A binder for this site has to cover an oily surface spread across helices and a β-strand while accommodating the charged side chains around it. The target is a GGDEF domain-containing protein from Bacillaceae, and the design is a 93-residue minibinder.

Target sequence: MDNVLRRLKNIEKALNESTIVAVTDQHGVIQSVNDNFCKISKYNREELIGNTHKIVNSGLHHSEVFKDLWQTIHNGQVWRGEIRNRAKDGSYYWVDTTIVPFFNDGGELYQCIALHHDITARKEYEEIIKKLAFYDPLTALPNRNALSQWLDVDSGTNHPQFTVLFLDFDRFKAVNDEFDHHMGDIVLKKVSRRLKYCLGKADFISRLGWDEFIVIIRPK

Starting binder: SKVLEALDYILDVLEDIIEAARNGRSLDRVKEKFAGIEPSENPSLERKANRFLERAAKRGYEITVALLHIASFSEDGSDELPLDIIGPLVRRN

Predicted complex (target, then binder):
Amino acid sequence: MDNVLRRLKNIEKALNESTIVAVTDQHGVIQSVNDNFCKISKYNREELIGNTHKIVNSGLHHSEVFKDLWQTIHNGQVWRGEIRNRAKDGSYYWVDTTIVPFFNDGGELYQCIALHHDITARKEYEEIIKKLAFYDPLTALPNRNALSQWLDVDSGTNHPQFTVLFLDFDRFKAVNDEFDHHMGDIVLKKVSRRLKYCLGKADFISRLGWDEFIVIIRPK
Amino acid sequence: SKVLEALDYILDVLEDIIEAARNGRSLDRVKEKFAGIEPSENPSLERKANRFLERAAKRGYEITVALLHIASFSEDGSDELPLDIIGPLVRRN
């Protein structure tokens, strides 16, 4: 008996060092949480207990995700997924979630243990990498990759007609060489700012190369 | 500077072209605003336009293309806007 209790306490302590933990009943009502859960959610323990995970629902995920979750655990299987939650202060966080169901002798679900790992930093780095892959660092305009994606997503469904301005500022390298080295950057930033100001939500602009721009204009 | 003044003029012209396109107006009417500017052959710009048209055609778009080659003012003192405008190209799939 003492060895079993000591082993359980050691396991619990080990989990609390690295893992966000919640224990719920068969209805998803929170029965206990560890300190890590309180820290990331920014709720006090007393605010969490007696509530479902709706208290941290961000609204990002379709109801079908949660339907799949409940079907999985009622079938006696472990559910795994990445969930975006909302903390008490309104900030978002991402968790890699594992939910383990427990059944009584009668085969009825009586408890779930949810284990979470904070993946917010990984999600943030992924967004930064997307910006670097799709945006020109000097002008902040969409780049060639973004143009290809725009053609695939925004226009394919409606087959719209649009006008394309293909701009080539052939002599701007010579401007850079004849004047202050920053003059070329000033010119490119000014072109970017002025043209973006003229464009609406349905339009598109991209810098394709050193002195090449494309502007896509949809008629009213 | 002289470069920035020339750029402002070019950008004013581009803004007029953008508004004409948005309102469904022919780019031919925009040519009247650039009296004395004649389109010229520009094989490099035409190749770039053709590559774009091929990509757009694979995706089923109907597009009108205006190709604008914008050069800085020359050192010979010319004040004319050195636009090589290739007129509207309508491609259909």
């Amino acid at each position: 008996m003492d060895n079993v209790l000591r082993r359980l306490k050691n396991i619990e302590k080990a989990l609390n060092e690295s893992t966000i933990v919640a224990v719920t009943d068969q209805h998803g009502v929170i029965q206990s949480v560890n300190d890590n859960f309180c820290k990331i959610s920014k709720y006090n323990r007393e605010e969490l207990i007696g509530n479902t995970h709706k208290i941290v629902n961000s609204g990002l995920h379709h109801s079908e995700v949660f339907k799949d979750l409940w079907q999985t655990i009622h079938n006696g299987q472990v559910w795994r997924g990445e969930i975006r939650n909302r903390a008490k202060d309104g900030s978002y966080y991402w968790v890699d979630t594992t939910i383990v169901p427990f059944f009584n002798d009668g085969g009825e679900l009586y408890q779930c243990i949810a284990l979470h790992h904070d993946i917010t930093a990984r999600k943030e780095y992924e967004e930064i990498i997307k910006k670097l892959a799709f945006y020109d660092p000097l002008t902040a305009l969409p780049n060639r990759n973004a143009l290809s994606q725009w053609l695939d997503v925004d226009s394919g469904t409606n087959h719209p007609q649009f006008t394309v301005l293909f701009l080539d500022f052939d002599r701007f390298k010579a401007v850079n060489d004849e004047f202050d080295h920053h003059m070329g950057d000033i010119v490119l930033k000014k072109v970017s700012r002025r043209l973006k100001y003229c464009l609406g939500k349905a339009d598109f602009i991209s810098r394709l190369g050193w002195d090449e721009f494309i502007v896509i204009i949809r008629p009213k | 500077s002289k470069v920035l003044e020339a750029l402002d003029y070019i950008l004013d012209v581009l803004e007029d072209i953008i508004e004409a396109a948005r309102n469904g107006r022919s780019l031919d009417r925009v040519k009247e605003k650039f009296a004395g500017i004649e389109p010229s052959e520009n094989p490099s710009l035409e190749r770039k336009a053709n590559r774009f048209l091929e990509r757009a055609a694979k995706r089923g778009y109907e597009i009108t293309v205006a190709l604008l080659h914008i050069a800085s003012f020359s050192e010979d003192g010319s004040d004319e806007l050195p636009l090589d405008i290739i007129g509207p190209l309508v491609r259909r799939n």

Every structure and outcome here is a model's prediction, with no experimental test behind it. All the target residues discussed are numbered above 140, so lower numbers belong to the binder.

At the start, the binder's first helix lays leucines and isoleucines against the target's Leu165, Leu167, Val191 and Leu195, with acidic residues meeting Lys190 and Arg194. Its first strand pairs with the target's backbone from Phe162 to Asp170, and its third helix covers the region around Leu151 and Phe166. Each step alters the incumbent, meaning the best design so far.

## Step 1: N23Y and I70K

With N23Y and I70K together, the prediction is no change from the incumbent. Tyr23, on the first helix, rests against the target's Lys220 where asparagine made a hydrogen bond. Lys70, on the strand, trades a hydrophobic contact with Phe169 for contact with Asp170. Neighboring Ala71 takes over both Phe169 and the backbone pairing of position 70, which may cushion the change. Neither substitution is kept.

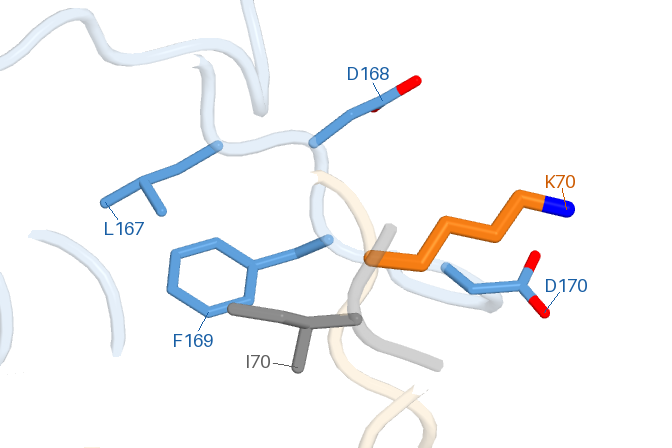
I70K near the target's Asp168, Phe169 and Asp170, with the old side chain gray, the new one orange and target residues blue. Throughout, dashed lines are the polar contacts of just the one model drawn; only those that persist from model to model count as bonds in the text.

## Step 2: R55M

The predicted effect of R55M on binding is neutral. Arg55, on the third helix, hydrogen-bonds to the target's Ser148, whereas methionine leans against Leu151. A polar contact and a nonpolar one seem to be worth about the same here, and arginine stays.

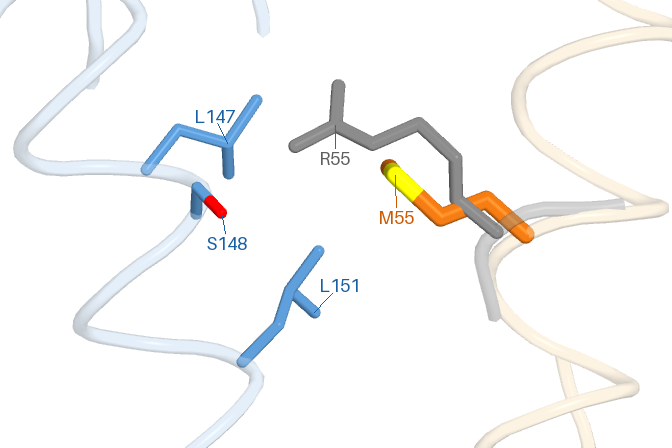
R55M beside the target's Leu147, Ser148 and Leu151.

## Step 3: K48F

K48F brings a predicted gain in complex formation. Lys48, also on the third helix, touches the target's Phe166 and forms a salt bridge with Glu212. Phenylalanine gives up that bridge, keeps Phe166, and reaches Leu147, Leu208 and Arg144. The likely explanation is that these mostly hydrophobic surroundings reward a buried ring more than a flexible, charged chain.

Glu212 also finds a new hydrogen-bond partner in the binder's Asn42, and Arg55 gains contacts with Leu151 and Asp152. This variant becomes the incumbent.

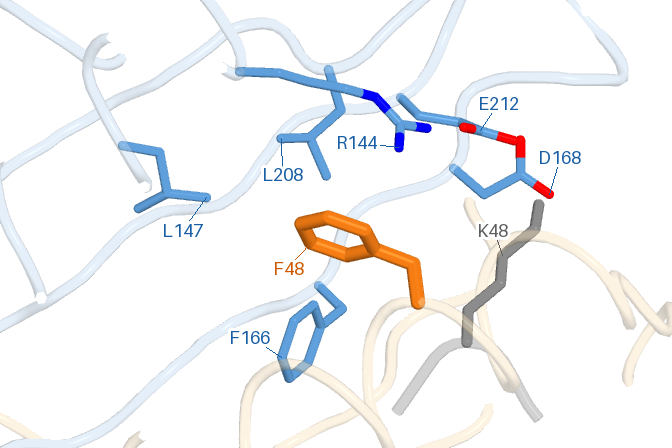
K48F among the target's Arg144, Leu147, Phe166, Leu208 and Glu212.

## Step 4: L67F

Once L67F is made, the modelled interaction is preserved. Either side chain at this strand position touches the target's Phe166, so the larger ring finds no new partner. The binder's Val3 and Ile10 lose contact with Phe172 at no evident cost. Leucine remains.

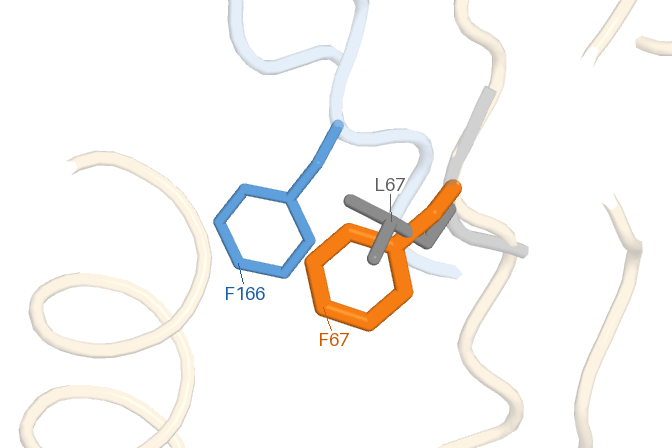
L67F next to the target's Phe166.

## Step 5: F52I

For F52I, the predicted call is reduced binding. Phe52 extends from the third helix into a hydrophobic pocket formed by the target's Leu147, Leu151, Phe162, Val164, Phe166, Ile214 and Ile216. Isoleucine retains only Leu151 and Phe166. It is similarly greasy but shorter, so the loss probably comes from leaving the pocket underfilled. Phe52 stays.

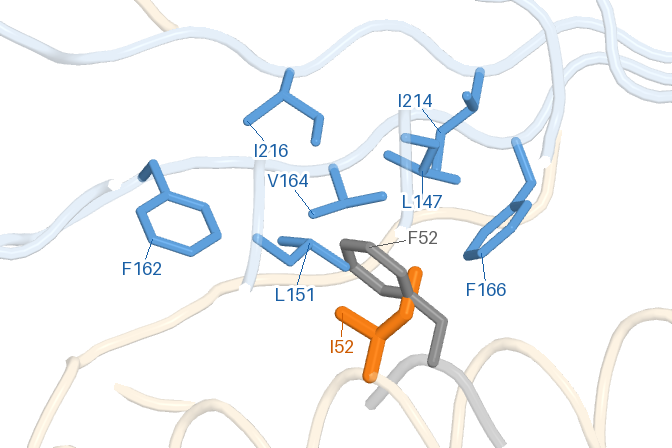
F52I with the target's Leu147, Leu151, Phe162, Val164, Phe166, Ile214 and Ile216.

## Step 6: L45V

With L45V, binding is expected to decrease relative to the incumbent. Leu45, on the third helix, lies against the target's Phe166, Asp168 and Glu212. Valine keeps Glu212 and picks up Leu208 but loses the other contacts, and the binder's Asn42 loses its hydrogen bond to Asp168. Shorter reach is a plausible cause, perhaps compounded by valine's poorer fit to a helical backbone. Leucine is retained.

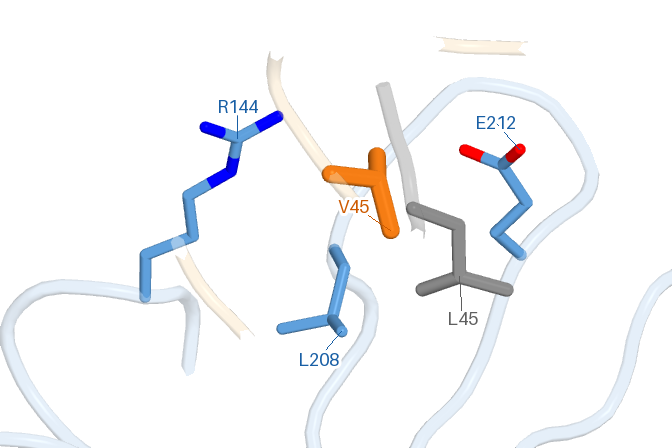
L45V near the target's Arg144, Leu208 and Glu212, with the old binder laid onto the new pose.

## Step 7: L68M

L68M gives no predicted change from the incumbent. Leu68 touches the target's Leu167 and makes backbone hydrogen bonds to Phe166 and Asp168. Methionine loses these and contacts Phe166 instead, while the binder's Ser40 gains a hydrogen bond to Asp170. The exchanges may offset each other, and the substitution is dropped.

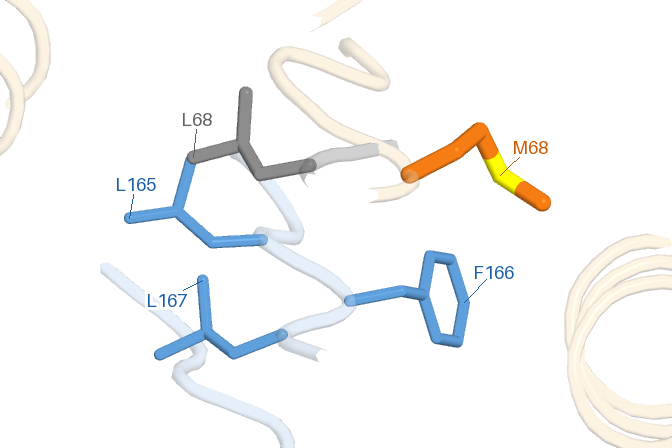
L68M alongside the target's Leu165, Phe166 and Leu167.

## Step 8: E62D

The computed effect of E62D on binding is detrimental. On the strand, both acids pair with the backbone of the target's Pro160 and Phe162 and hydrogen-bond to Gln161. Farther away, the binder's Asn42 loses its bond to Glu212, but Gly60 and Tyr61 gain hydrogen bonds. The contacts offer no clear explanation. Glutamate stays.

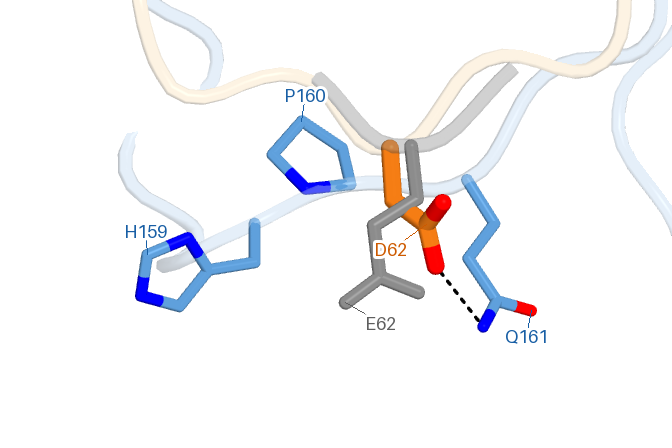
E62D near the target's His159, Pro160 and Gln161.

## Step 9: S44R and V65A

Together, S44R and V65A yield a predicted gain in complex formation. Ser44, on the third helix, has no lasting target contact, whereas arginine forms a salt bridge with Glu212, the acid that Lys48 once paired with. On the strand, Val65 sits against Phe166, while alanine only grazes it and Val164. The binder's Asp84 also gains a salt bridge with Arg171.

Restoring a positive partner for Glu212 is an appealing explanation, but neither substitution is tested alone, so the credit belongs to the pair. Both join K48F in the new incumbent.

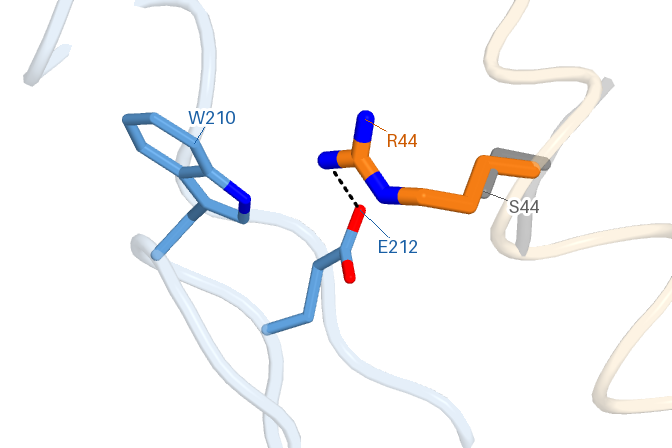
S44R beside the target's Trp210 and Glu212.

## Step 10: S72P

After S72P, the predicted interaction is much as before. Ser72, in the loop following the strand, touches the target's Phe172, and proline adds Arg171. The loop apparently accepts a more rigid residue without profiting from it. Serine remains.

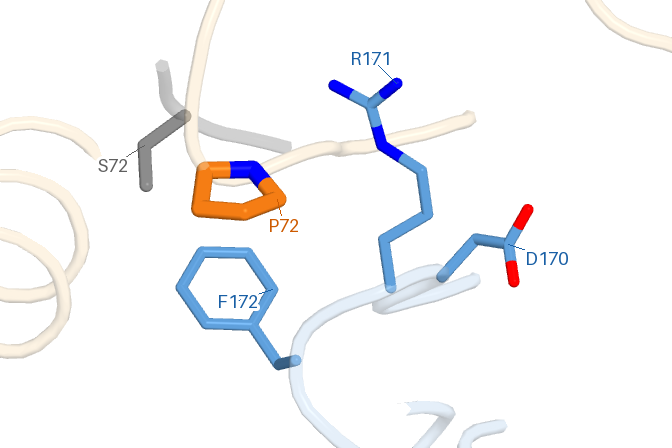
S72P near the target's Asp170, Arg171 and Phe172.

## Step 11: R59K

R59K is predicted to do essentially nothing to binding. From the third helix, lysine reproduces arginine's contact with the target's Leu151, along with its salt bridge and hydrogen bond to Asp152. Either long, positive side chain seems adequate, and the incumbent stands.

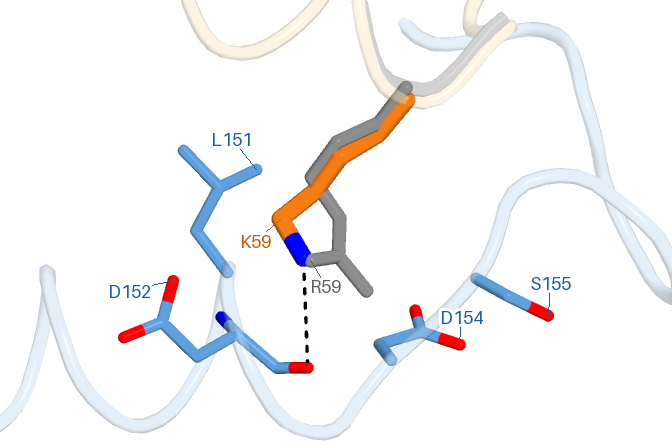
R59K with the target's Leu151, Asp152, Asp154 and Ser155.

## Step 12: Y61I

With Y61I, binding is expected to stay level. At this loop position, isoleucine keeps the target's Pro160 and Phe162 but loses Leu151 and tyrosine's hydrogen bond to the Asp154 backbone. The binder's Arg51 also no longer sits close to the like-charged Arg144, which might compensate. Tyrosine is kept, though it appears replaceable.

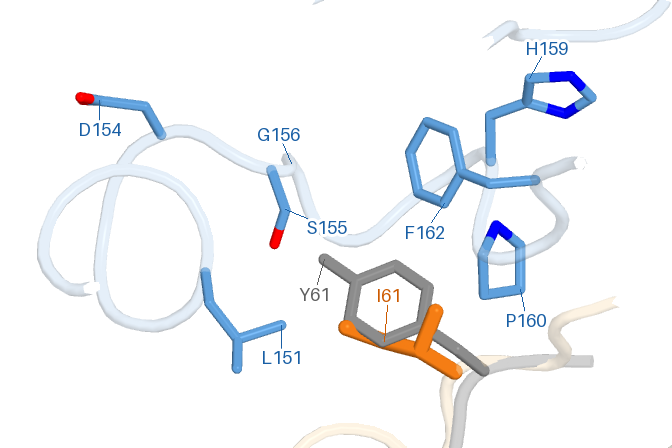
Y61I near the target's Leu151, Asp154, Pro160 and Phe162.

## Step 13: L14E

L14E produces no predicted change from the incumbent. Leu14, on the first helix, contacts the target's Leu167 and Leu195, and glutamate keeps only Leu167. A charge in such oily surroundings is normally costly. New contacts from the binder's Leu7 and Leu11 to Phe169 may help, but the tolerance is not fully explained. Leucine stays.

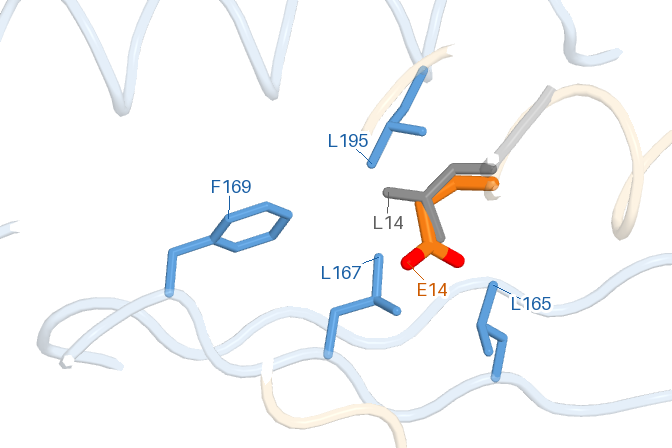
L14E among the target's Leu165, Leu167, Phe169 and Leu195.

## Step 14: E80Q

The modelled effect of E80Q is neutral. Neither residue at this loop position makes sustained contact with the target. The salt bridge from the binder's Asp84 to Arg171 disappears, as it does with R59K, suggesting that it contributes little. The incumbent is unchanged.

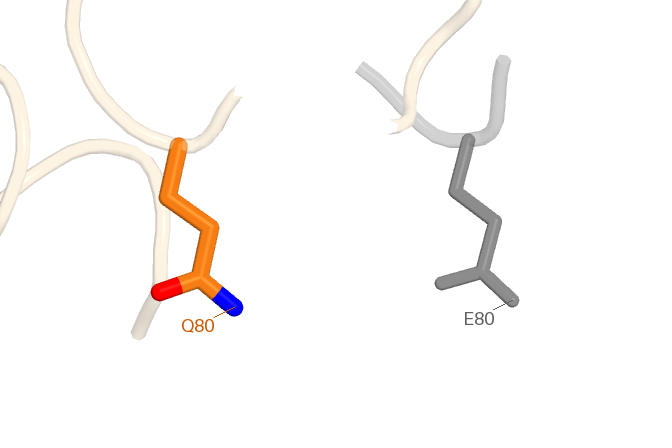
E80Q, with the old binder laid onto the new pose and no target residue close enough to draw.

## Step 15: D16E and L67F

D16E with L67F makes no predicted difference to complex formation. Position 16, on the first helix, stays clear of the target with either acid. Phe67 this time contacts Thr163 and Leu165 and pairs with the backbone of Val164 and Phe166, while the binder's Leu68 loses its backbone bond to Asp168. The strand seems able to rearrange without net benefit. Neither is adopted.

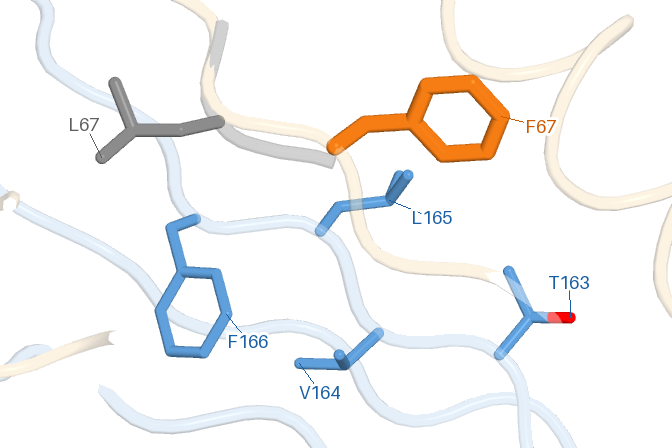
L67F along the target's Thr163, Val164, Leu165 and Phe166.

## Step 16: P39K and S72P

Once P39K and S72P are made, the computed interaction holds steady. Loop position 39 has no persistent target contact as proline or lysine. Pro72 again touches Arg171 and Phe172, echoing the neutral result it gives alone. Neither carries forward.

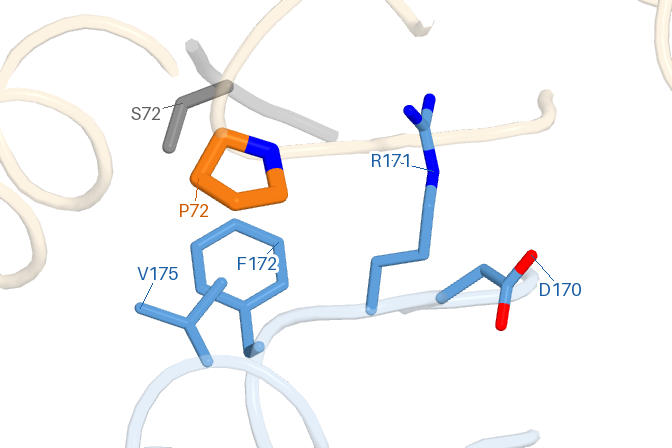
S72P with the target's Asp170, Arg171, Phe172 and Val175.

## Step 17: L4I

For L4I, the prediction is unchanged binding. Leu4, early in the first helix, only brushes the target's Met183, Ile186 and Lys190. Isoleucine settles against Lys190, but this position is probably too peripheral for the difference to matter. Leucine remains.

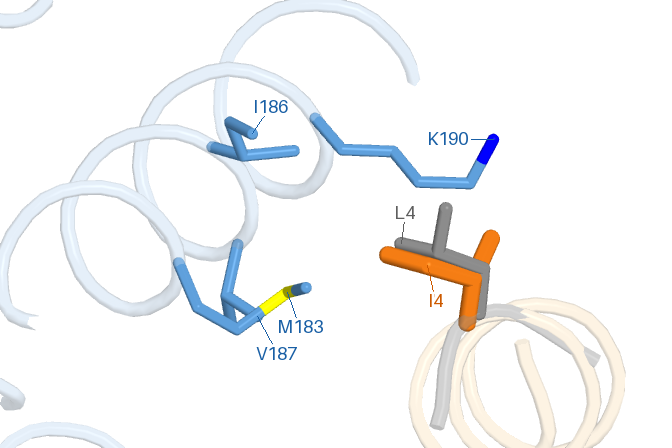
L4I near the target's Met183, Ile186, Val187 and Lys190.

## Step 18: R44Y and A49V

With R44Y and A49V, binding is expected to fall far below the incumbent's. Tyr44 loses the salt bridge to the target's Glu212 and hydrogen-bonds to Glu178 instead. Val49, on the same helix, loses alanine's contact with Phe166. The binder shifts position, and its Asn42 lets go of Asp168 and Glu212.

Removing the charge, crowding a close-fitting spot with valine, or both could be responsible. The pair cannot be separated, and neither is kept.

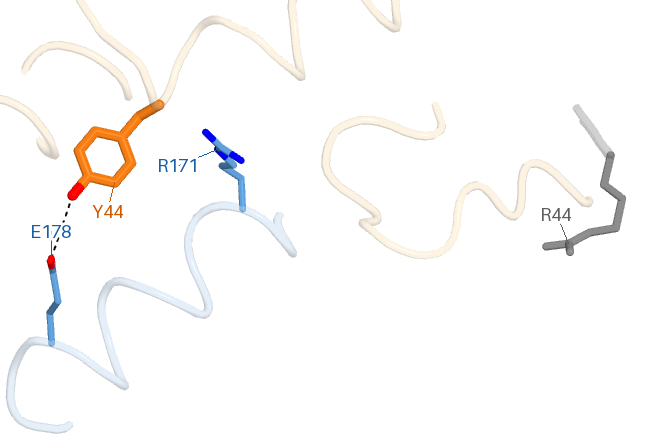
R44Y with the target's Arg171 and Glu178, the old binder laid onto the new pose.

## What this target wants

The best design overall is the one from step 9, carrying S44R, K48F and V65A. It is predicted to bind far better than the starting design, with a confidently modelled interface.

Final binder: SKVLEALDYILDVLEDIIEAARNGRSLDRVKEKFAGIEPSENPRLERFANRFLERAAKRGYEITAALLHIASFSEDGSDELPLDIIGPLVRRN

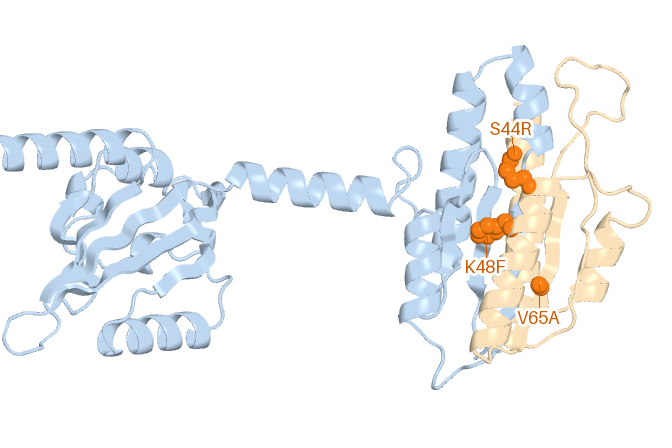
The whole final complex, with the target pale blue, the binder pale orange and side chains that differ from the start as orange spheres.

The predictions favor large hydrophobic side chains on the binder's third helix: phenylalanine at 52 to fill the pocket, phenylalanine at 48 toward the target's Leu147 and Leu208, and leucine at 45 against Phe166. Around them, they favor charged and polar partners: Arg44 for Glu212 (supported together with Ala65), Asn42 for Asp168 and Glu212, and arginine or lysine at 59 for Asp152.

The modelled interface also rests on backbone pairing along binder residues 62 to 70 and on the first helix. There, Leu7, Leu11 and Ile18 cover hydrophobic surface, Asp8, Asp12 and Glu15 meet the target's Arg194, and Arg22 meets Asp203, although no step tests those helix positions. Positions 4, 14, 55, 61, 67, 68 and 72 tolerate the alternatives tried, without gain.

The predictions argue against smaller side chains at 45 and 52, aspartate at 62 and, most strongly, combining Tyr44 with Val49.